User: What does the starting design look like, and how does it sit on its target?

The target, an archaeal periplasmic divalent cation tolerance protein: MIIVYTTCSSRKEAEKISMSLLRKKLAGCCNVFPVASAYLWKGKIEKAKEHSIIIKTSGKNFSAVEREIKRLNSYKIPCIEGWDVAHAEHNYASWFDRELKGAGKGREATGNRWKK

The starting antibody Fv: VH: QVQLQQSDAELVKPGASVKISCKASGYTFANYRMHWAKQKPEQGLEWIGYIFAYNGDTKYNEKFKGKATLTADKSSSTAYMQLNSLTSEDSAVYFCKRGPDDHWGQGTTLTVSS VL: DIQMTQSPASLSVSVGETVTITCRASENIIGDLAWYQQKQGKSPQLLVYAADFLDDGVPSRFSGSGSGTQYSLKINSLQSEDFGSYYCQHDLNYPETFGGGTRLEIK

Predicted complex (target, then binder):
């Protein structure tokens, strides 16, 4: 499991990206939240109000997630960063893995309680 | 607040060209695509294309290649659409909009009349 | 190019009625669909994005639904200010085509 982090110019854009990733089963979970950004630009501190997405997915999906974010993000060079998840609660991790494998195995029902 | 202010209505002769402007404020103009759409009362809305103000990259609906030329001036935060070889079929209201689903200009009415 | 087929083309209804406008895409657009309301002489105003998200300030009597190639805008308990034209648009790829529109007239 990895987390992919990105920032967007608006809540609507972040929600569009999140729903696209979930509907395509490129992510199992997306968390959208407002952020107050501050950054260095040409020796000055610049500020912006943005929205961030925490995207929970598998490492194999990173390139597909990156392409989809680039397709939908209005920024020229969007922030797209991946982090390995060192620890996850085992029931959550198991549920998460099953949801993402459903994209390649959507034709297979494995039982009535495969989610936690 | 995001605002897109379009130029005034135009009355022009067939065969002429016109340049419609869309001045942006309330956001970083260079970081967004500016889209254009055409609306005729009987034909609804048509997407014309976009310009990415950062580098001038454009994408056009094939229907409008050769008819429309999209440009942008980063220093004035203004996008432009030039329409060439005007005919009565070009009489419409033209809108600029920032990205899909976001903000629209007020529209510019173009009337092509002999 | 993805074709958007919108129906009905026009509709006359009374205040308080429930209406449904439909939009069919020629191929799967994966929920990349918006609904707009347009009043006479004004620019389109966003109602719904990503198929089923209401834009800020849109009354809860509006709702979007659908998936794949079939999408709907529903207006519960129609109000007099709801008359006008309605358009769907996809933004899956370019060109970002619109539906033909639905003129909603208050009887």
């Amino acid at each position: 499991m990895i987390i992919v982090y990105t920032t967007c110019s608006s809540r609507k854009e972040a929600e569009k990206i999140s729903m696209s990733l979930l509907r395509k089963k490129l992510a199992g979970c997306c968390n959208v939240f407002p952020v107050a950004s501050a950054y260095l630009w040409k020796g000055k501190i610049e500020k912006a109000k943005e929205h961030s997405i925490i995207i929970k997915t598998s490492g194999k999906n990173f390139s597909a997630v990156e392409r989809e974010i680039k397709r939908l993000n209005s920024y020229k060079i969007p922030c797209i960063e991946g982090w390995d998840v060192a620890h996850a609660e085992h029931n959550y991790a198991s549920w998460f893995d099953r949801e993402l494998k459903g994209a390649g195995k959507g034709r297979e029902a494995t039982g009535n309680r495969w989610k936690k | 607040q995001v605002q897109l202010q379009q130029s005034d209505a135009e009355l022009v002769k067939p065969g002429a060209s016109v340049k419609i402007s869309c001045k942006a404020s309330g956001y970083t103009f260079a970081n967004y695509r500016m889209h254009w759409a055409k609306q005729k009362p009987e034909q609804g809305l048509e997407w014309i294309g976009y310009i990415f103000a950062y580098n001038g990259d454009t994408k056009y609906n094939e229907k409008f290649k050769g008819k429309a030329t999209l440009t942008a001036d980063k220093s004035s935060s203004t996008a432009y659409m030039q329409l060439n070889s005007l005919t009565s079929e070009d009489s419409a209201v033209y809108f600029c909009k920032r990205g899909p689903d976001d903000h629209w200009g007020q529209g510019t009415t173009l009337t092509v009349s002999s | 190019d993805i074709q958007m087929t919108q129906s009905p083309a026009s509709l006359s209804v009374s205040v308080g009625e429930t209406v449904t406008i439909t939009c069919r895409a020629s191929e799967n657009i994966i929920g990349d669909l918006a609904w707009y309301q347009q009043k006479q002489g004004k620019s389109p105003q966003l109602l719904v994005y990503a198929a089923d998200f209401l834009d800020d300030g849109v009354p809860s009597r509006f709702s979007g639904s659908g998936s794949g190639t079939q999408y709907s805008l529903k207006i519960n308990s129609l109000q007099s200010e709801d008359f006008g034209s309605y358009y769907c648009q996809h933004d899956l790829n370019y060109p970002e085509t619109f539906g033909g529109g639905t003129r909603l007239e208050i009887k």

Model: Every structure and outcome here is computed from models of the complex, not measured. Numbering is sequential along each chain; H: and L: mark the antibody's heavy and light chains, and unprefixed residues are the target's.

The light chain lies across a largely basic helical surface, setting aspartates against Arg11, Lys12, Lys16, Arg23 and Arg71. CDR-H3 adds salt bridges to Lys12 and Lys16, while CDR-H1 and CDR-H2 meet the loop around Ser74 and Lys76.

User: Is the H:asparagine 31 to aspartate variant going to bind the target worse?

Model: Yes, it is predicted to bind worse. In CDR-H1, H:Asn31 only grazes Ser74, Tyr75 and Lys76. The variant cannot be placed reliably, so contacts do not explain the loss.

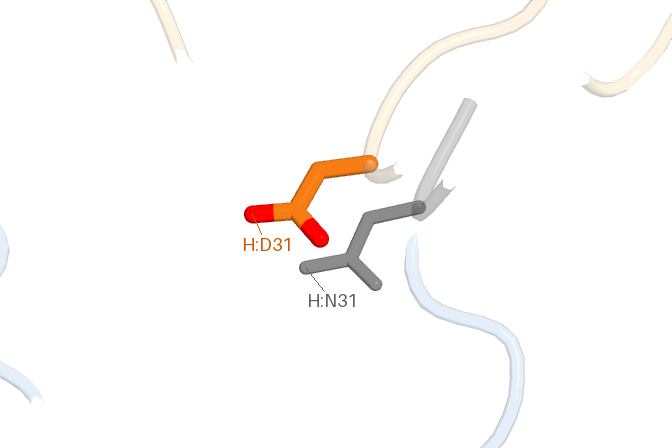
H:Asn31 to aspartate, with no target residue near enough to draw; close-ups show old side chains gray, new ones orange and target residues blue. Only one of the repeated predictions is pictured each time, with dashes for its possible hydrogen bonds; the description keeps to bonds found in a majority of the models.

User: How does L:leucine 92 to tyrosine affect the bound state?

Model: It is predicted to destabilise it. L:Leu92, in CDR-L3, hydrogen-bonds to Arg71 through its backbone. A bulkier ring might disturb that, though the variant's position is uncertain.

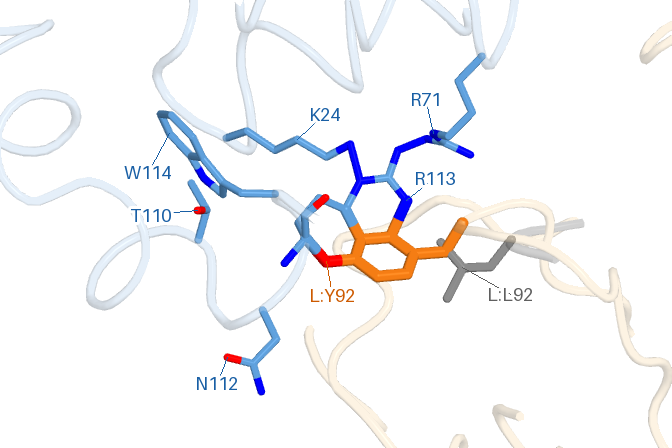
L:Leu92 to tyrosine, with Lys24, Arg71 and Trp114.

User: Does L:tyrosine 49 to arginine sacrifice binding strength?

Model: Yes, predicted strength falls. This framework tyrosine hydrogen-bonds to Arg11 and Glu15 and rests against Lys12 and Glu15. No dependable arrangement emerges for arginine, whose charge may be unwelcome among basic neighbours.

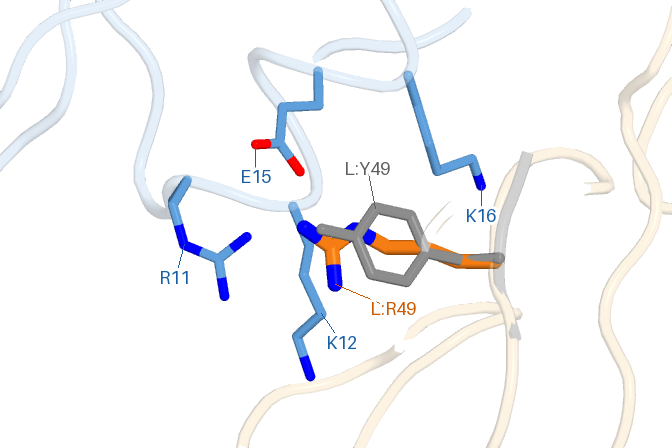
L:Tyr49 to arginine, overlaid on the earlier pose, with Arg11, Lys12, Glu15 and Lys16.

User: Will L:alanine 50 to tyrosine plus L:phenylalanine 53 to histidine bind worse?

Model: Yes, according to the prediction. In CDR-L2, the L:Ala50 backbone bonds to Arg23, and L:Phe53 covers Glu15 and Met19. Crowding or lost hydrophobic contact could be responsible, but the model is uncertain and neither mutation is isolated.

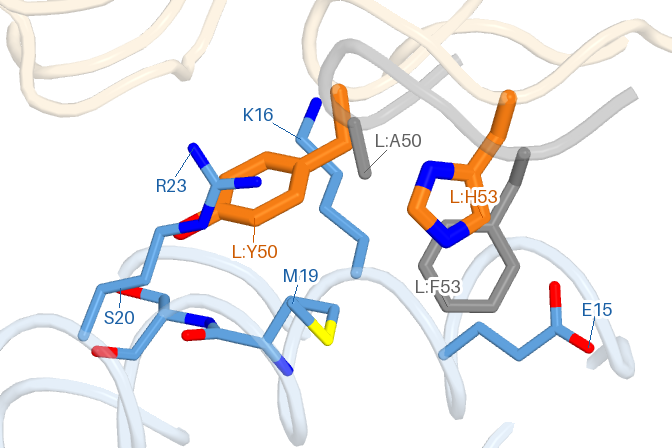
L:Ala50 to tyrosine and L:Phe53 to histidine, with Glu15, Met19 and Arg23.

User: What is the impact of L:isoleucine 30 to glutamine on the bound state?

Model: The modelled complex is destabilised. L:Ile30, in CDR-L1, lies against Arg23 and Lys24. The variant has no trustworthy placement, but polar glutamine may suit their hydrocarbon stems less well.

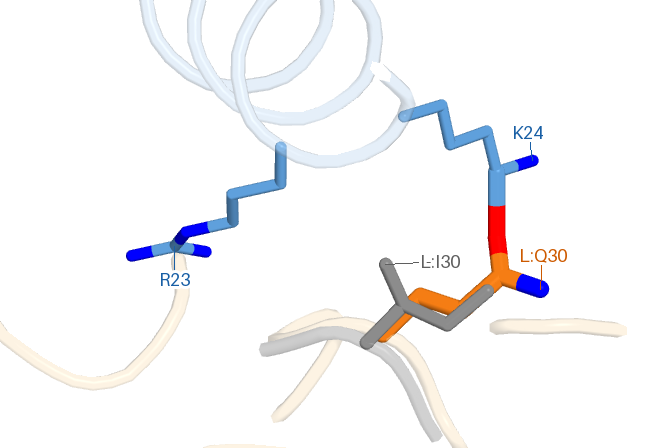
L:Ile30 to glutamine, with Arg23 and Lys24.

User: Does L:aspartate 32 to lysine cost binding strength?

Model: Yes, a loss is expected. This CDR-L1 aspartate forms a salt bridge with Arg71. Reversing the charge plausibly turns attraction into repulsion, although the new contacts are unresolved.

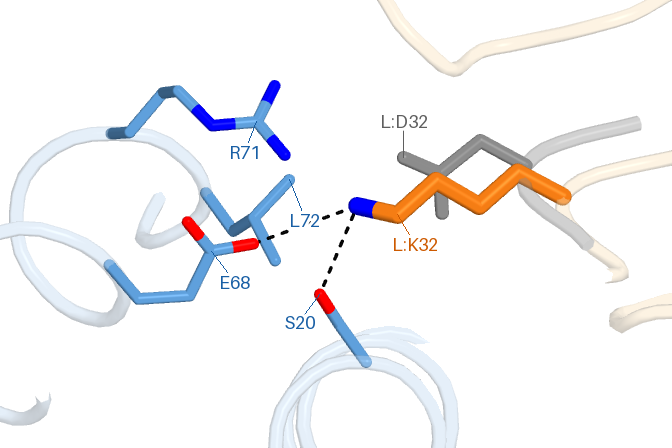
L:Asp32 to lysine, with Glu68 and Arg71.

User: Are H:asparagine 31 to aspartate and L:leucine 92 to tyrosine going to bind worse together?

Model: Yes, the pair is predicted to bind worse, as each does alone. The original residues brush the Ser74 loop and bond to Arg71, respectively; the variant's contacts are too uncertain to read. The starting design remains the incumbent, the best so far.

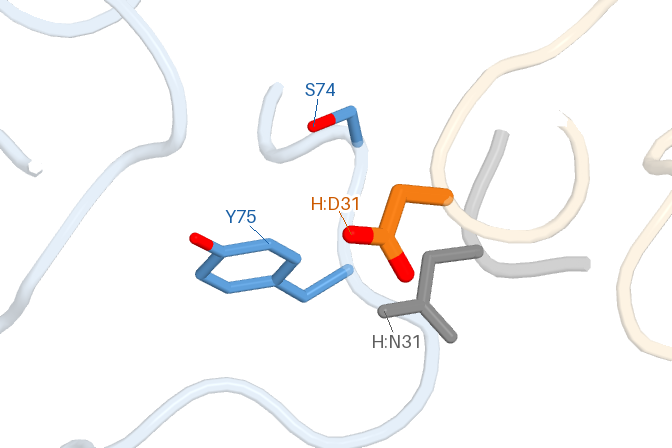
H:Asn31 to aspartate, with Ser74 and Tyr75.

User: How would you characterise the impact of H:phenylalanine 52 to histidine?

Model: The bound state is predicted to be greatly stabilised, making this the new incumbent. In CDR-H2, phenylalanine simply leans on Lys76. Histidine keeps that contact and adds hydrogen bonds to the backbone of Ser74 and Lys76. Nearby, the H:Asn31 backbone now bonds to Ser74, H:Tyr54 meets Ile77, and H:Asn55 meets Lys76. A ring with polar nitrogens appears to anchor this loop as phenylalanine cannot.

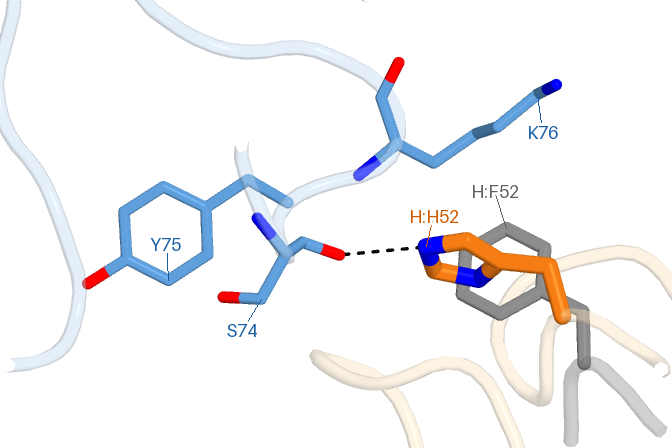
H:Phe52 to histidine, with Ser74, Tyr75 and Lys76.

User: Does H:arginine 33 to leucine with L:phenylalanine 53 to methionine sacrifice strength?

Model: Yes, predicted strength drops sharply. In the incumbent, H:Arg33 of CDR-H1 hydrogen-bonds to the Asn73 backbone, which a leucine side chain cannot do, and L:Phe53 sets a flat ring against Glu15 and Met19. The variant finds no reliable fit, and either mutation could be responsible.

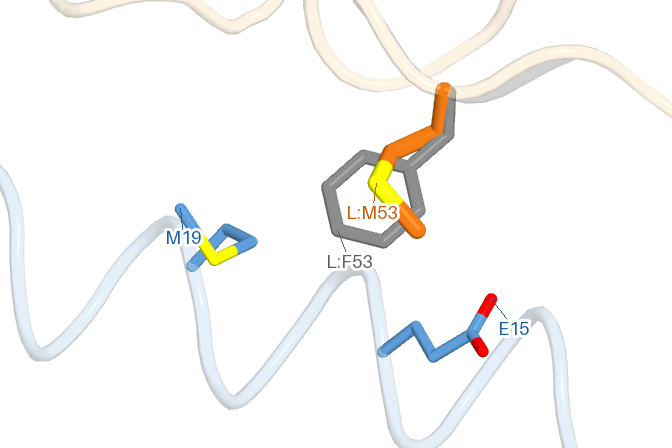
L:Phe53 to methionine, overlaid on the earlier pose, with Glu15 and Met19.

User: On this incumbent, is L:tyrosine 49 to arginine going to bind worse?

Model: Yes, far worse in the prediction. The tyrosine here touches Lys12 and Lys16 while bonding to Arg11 and Glu15. The variant's placement is again doubtful; H:His52 does not appear to rescue it.

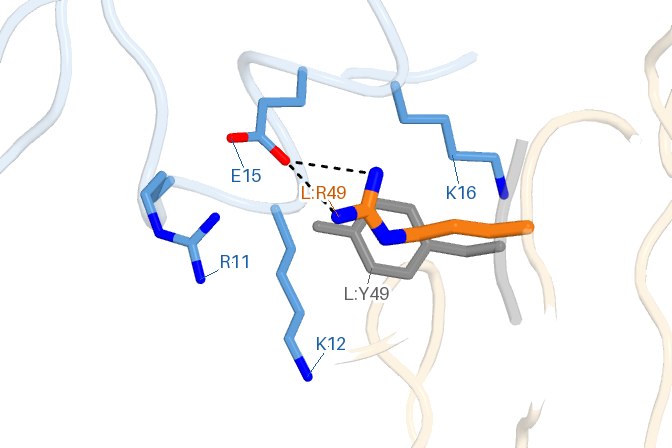
L:Tyr49 to arginine, with Arg11, Lys12, Glu15 and Lys16.

User: What do H:tyrosine 32 to histidine and H:asparagine 55 to aspartate do to the bound state?

Model: They are predicted to stabilise it, and both join the incumbent. In CDR-H1, H:His32 still touches Ser74 but gives up tyrosine's hydrogen bond and packing with Ser9. In CDR-H2, H:Asp55 keeps asparagine's contact with Lys76 and adds a salt bridge. That charge pairing is a plausible contributor, but this round cannot divide the credit.

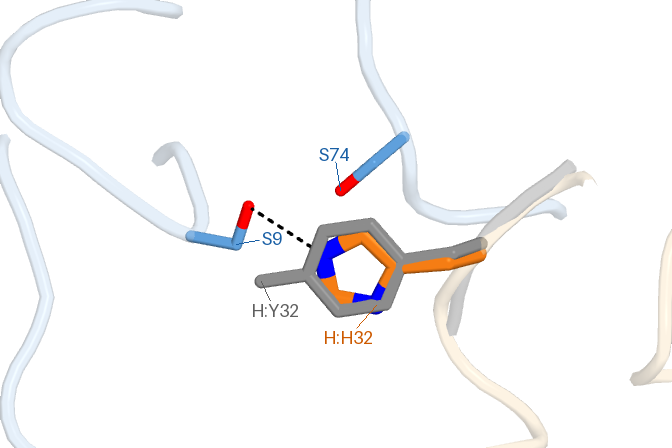
H:Tyr32 to histidine, with Ser9 and Ser74.

User: Does L:tyrosine 49 to histidine give up strength?

Model: Yes, computed binding weakens. Histidine preserves the Glu15 hydrogen bond and the Lys12 contact but no longer reaches Lys16. Tyrosine's larger ring may matter because it spans both lysines.

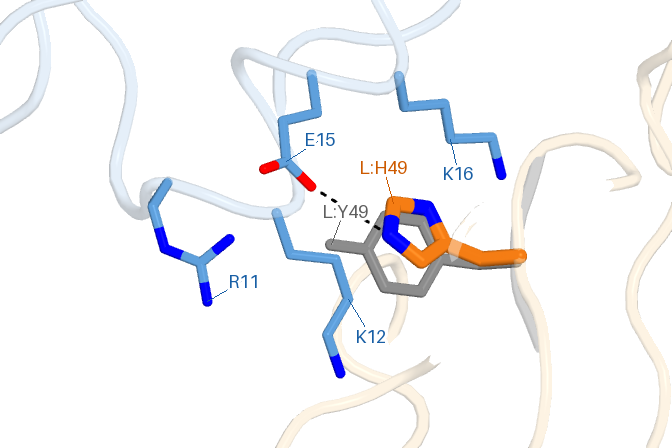
L:Tyr49 to histidine, with Arg11, Lys12, Glu15 and Lys16.

User: Is the H:aspartate 57 to tyrosine variant going to bind worse?

Model: No, it is predicted to bind about equally, and the incumbent stays. This CDR-H2 position trades a salt bridge with Lys76 for a glancing contact, while H:Arg33 gains a bond to the Lys70 backbone. That gain may compensate, or H:Asp55 may already satisfy Lys76.

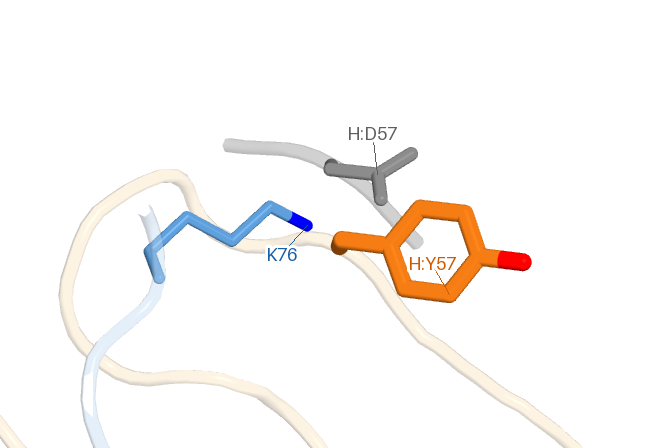
H:Asp57 to tyrosine, with Lys76.

User: How does the bound state respond to L:glycine 31 to asparagine?

Model: It is destabilised in the model. In CDR-L1, glycine's backbone hydrogen bond to Arg23 gives way to simple packing. L:Tyr49 also loses Lys16, although H:Arg33 gains a bond to the Lys70 backbone. Having no side chain probably lets glycine approach closely enough to bond.

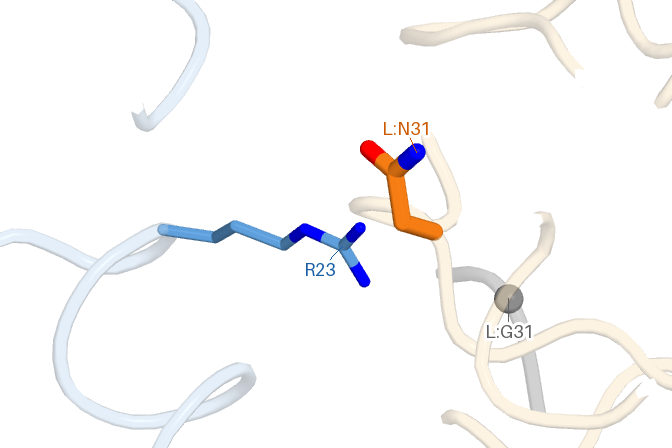
L:Gly31 to asparagine, with Arg23.

User: Does L:isoleucine 30 to tyrosine sacrifice binding strength?

Model: No, predicted strength improves, and this becomes the incumbent. Both side chains lie against Arg23 and Lys24, so the contacts alone do not explain the gain. A broad aromatic face may cover those long, positive side chains better, which would also fit glutamine's poorer showing.

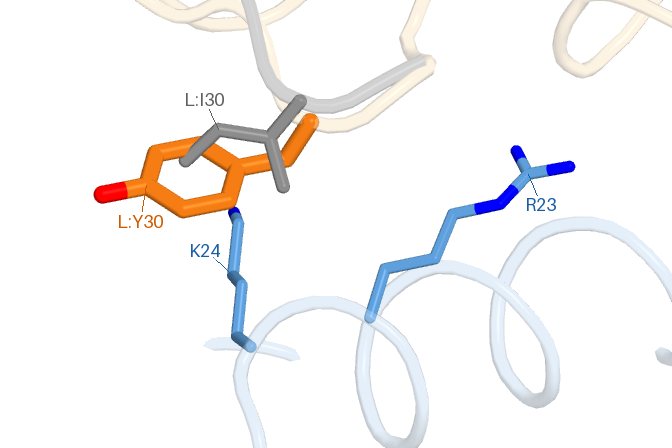
L:Ile30 to tyrosine, with Arg23 and Lys24.

User: Will L:tyrosine 49 to arginine with L:aspartate 55 to serine bind worse?

Model: Yes, weaker binding is predicted. L:Arg49 loses tyrosine's contacts with Glu15 and Lys16 and puts its positive charge beside Lys12. In CDR-L2, serine abandons the salt bridge to Lys12, and L:Asp56 loses its own to Arg11. Both mutations plausibly spoil the charge match, though their shares are unknown.

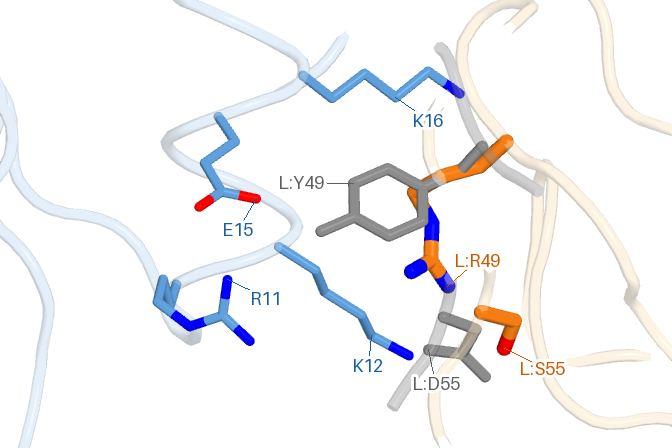
L:Tyr49 to arginine and L:Asp55 to serine, with Arg11, Lys12, Glu15 and Lys16.

User: Which design comes out best overall?

Model: The one carrying H:His32, H:His52, H:Asp55 and L:Tyr30. It is predicted to bind far better than the start, with a confidently modelled interface.

Its sequence: VH: QVQLQQSDAELVKPGASVKISCKASGYTFANHRMHWAKQKPEQGLEWIGYIHAYDGDTKYNEKFKGKATLTADKSSSTAYMQLNSLTSEDSAVYFCKRGPDDHWGQGTTLTVSS VL: DIQMTQSPASLSVSVGETVTITCRASENIYGDLAWYQQKQGKSPQLLVYAADFLDDGVPSRFSGSGSGTQYSLKINSLQSEDFGSYYCQHDLNYPETFGGGTRLEIK

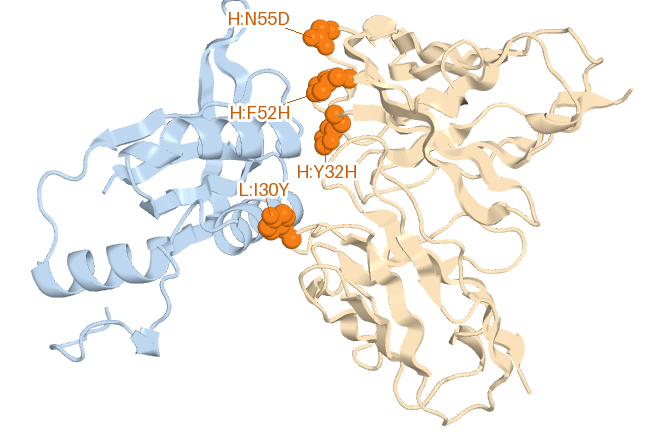
The whole final complex, target pale blue and binder pale orange, with side chains that differ from the start as orange spheres.

User: What does this target want from a binder?

Model: The predictions favor acidic side chains facing its basic helices: L:Asp32 at Lys24 and Arg71, L:Asp52 at Arg23, L:Asp55 at Lys12, L:Asp56 at Arg11, and L:Asp91 and H:Asp101 at Lys16, though most are not varied here. Among these they favor aromatic rings, with tyrosine at L:30 and L:49, and tentatively phenylalanine at L:53. Glycine at L:31 preserves a backbone bond to Arg23.

At the loop from Asn73 to Ile77, the largest predicted gain comes from histidine at H:52, which both packs and bonds to the backbone. H:His32 and H:Asp55 are favored as a pair, H:Arg33 seems worth keeping, and H:57 tolerates tyrosine.

They argue against positive charge at L:32 or L:49, a smaller ring at L:49, glutamine at L:30, asparagine at L:31 and tyrosine at L:92. Aspartate at H:31 also fares worse, so even this basic target does not appear to reward acid everywhere.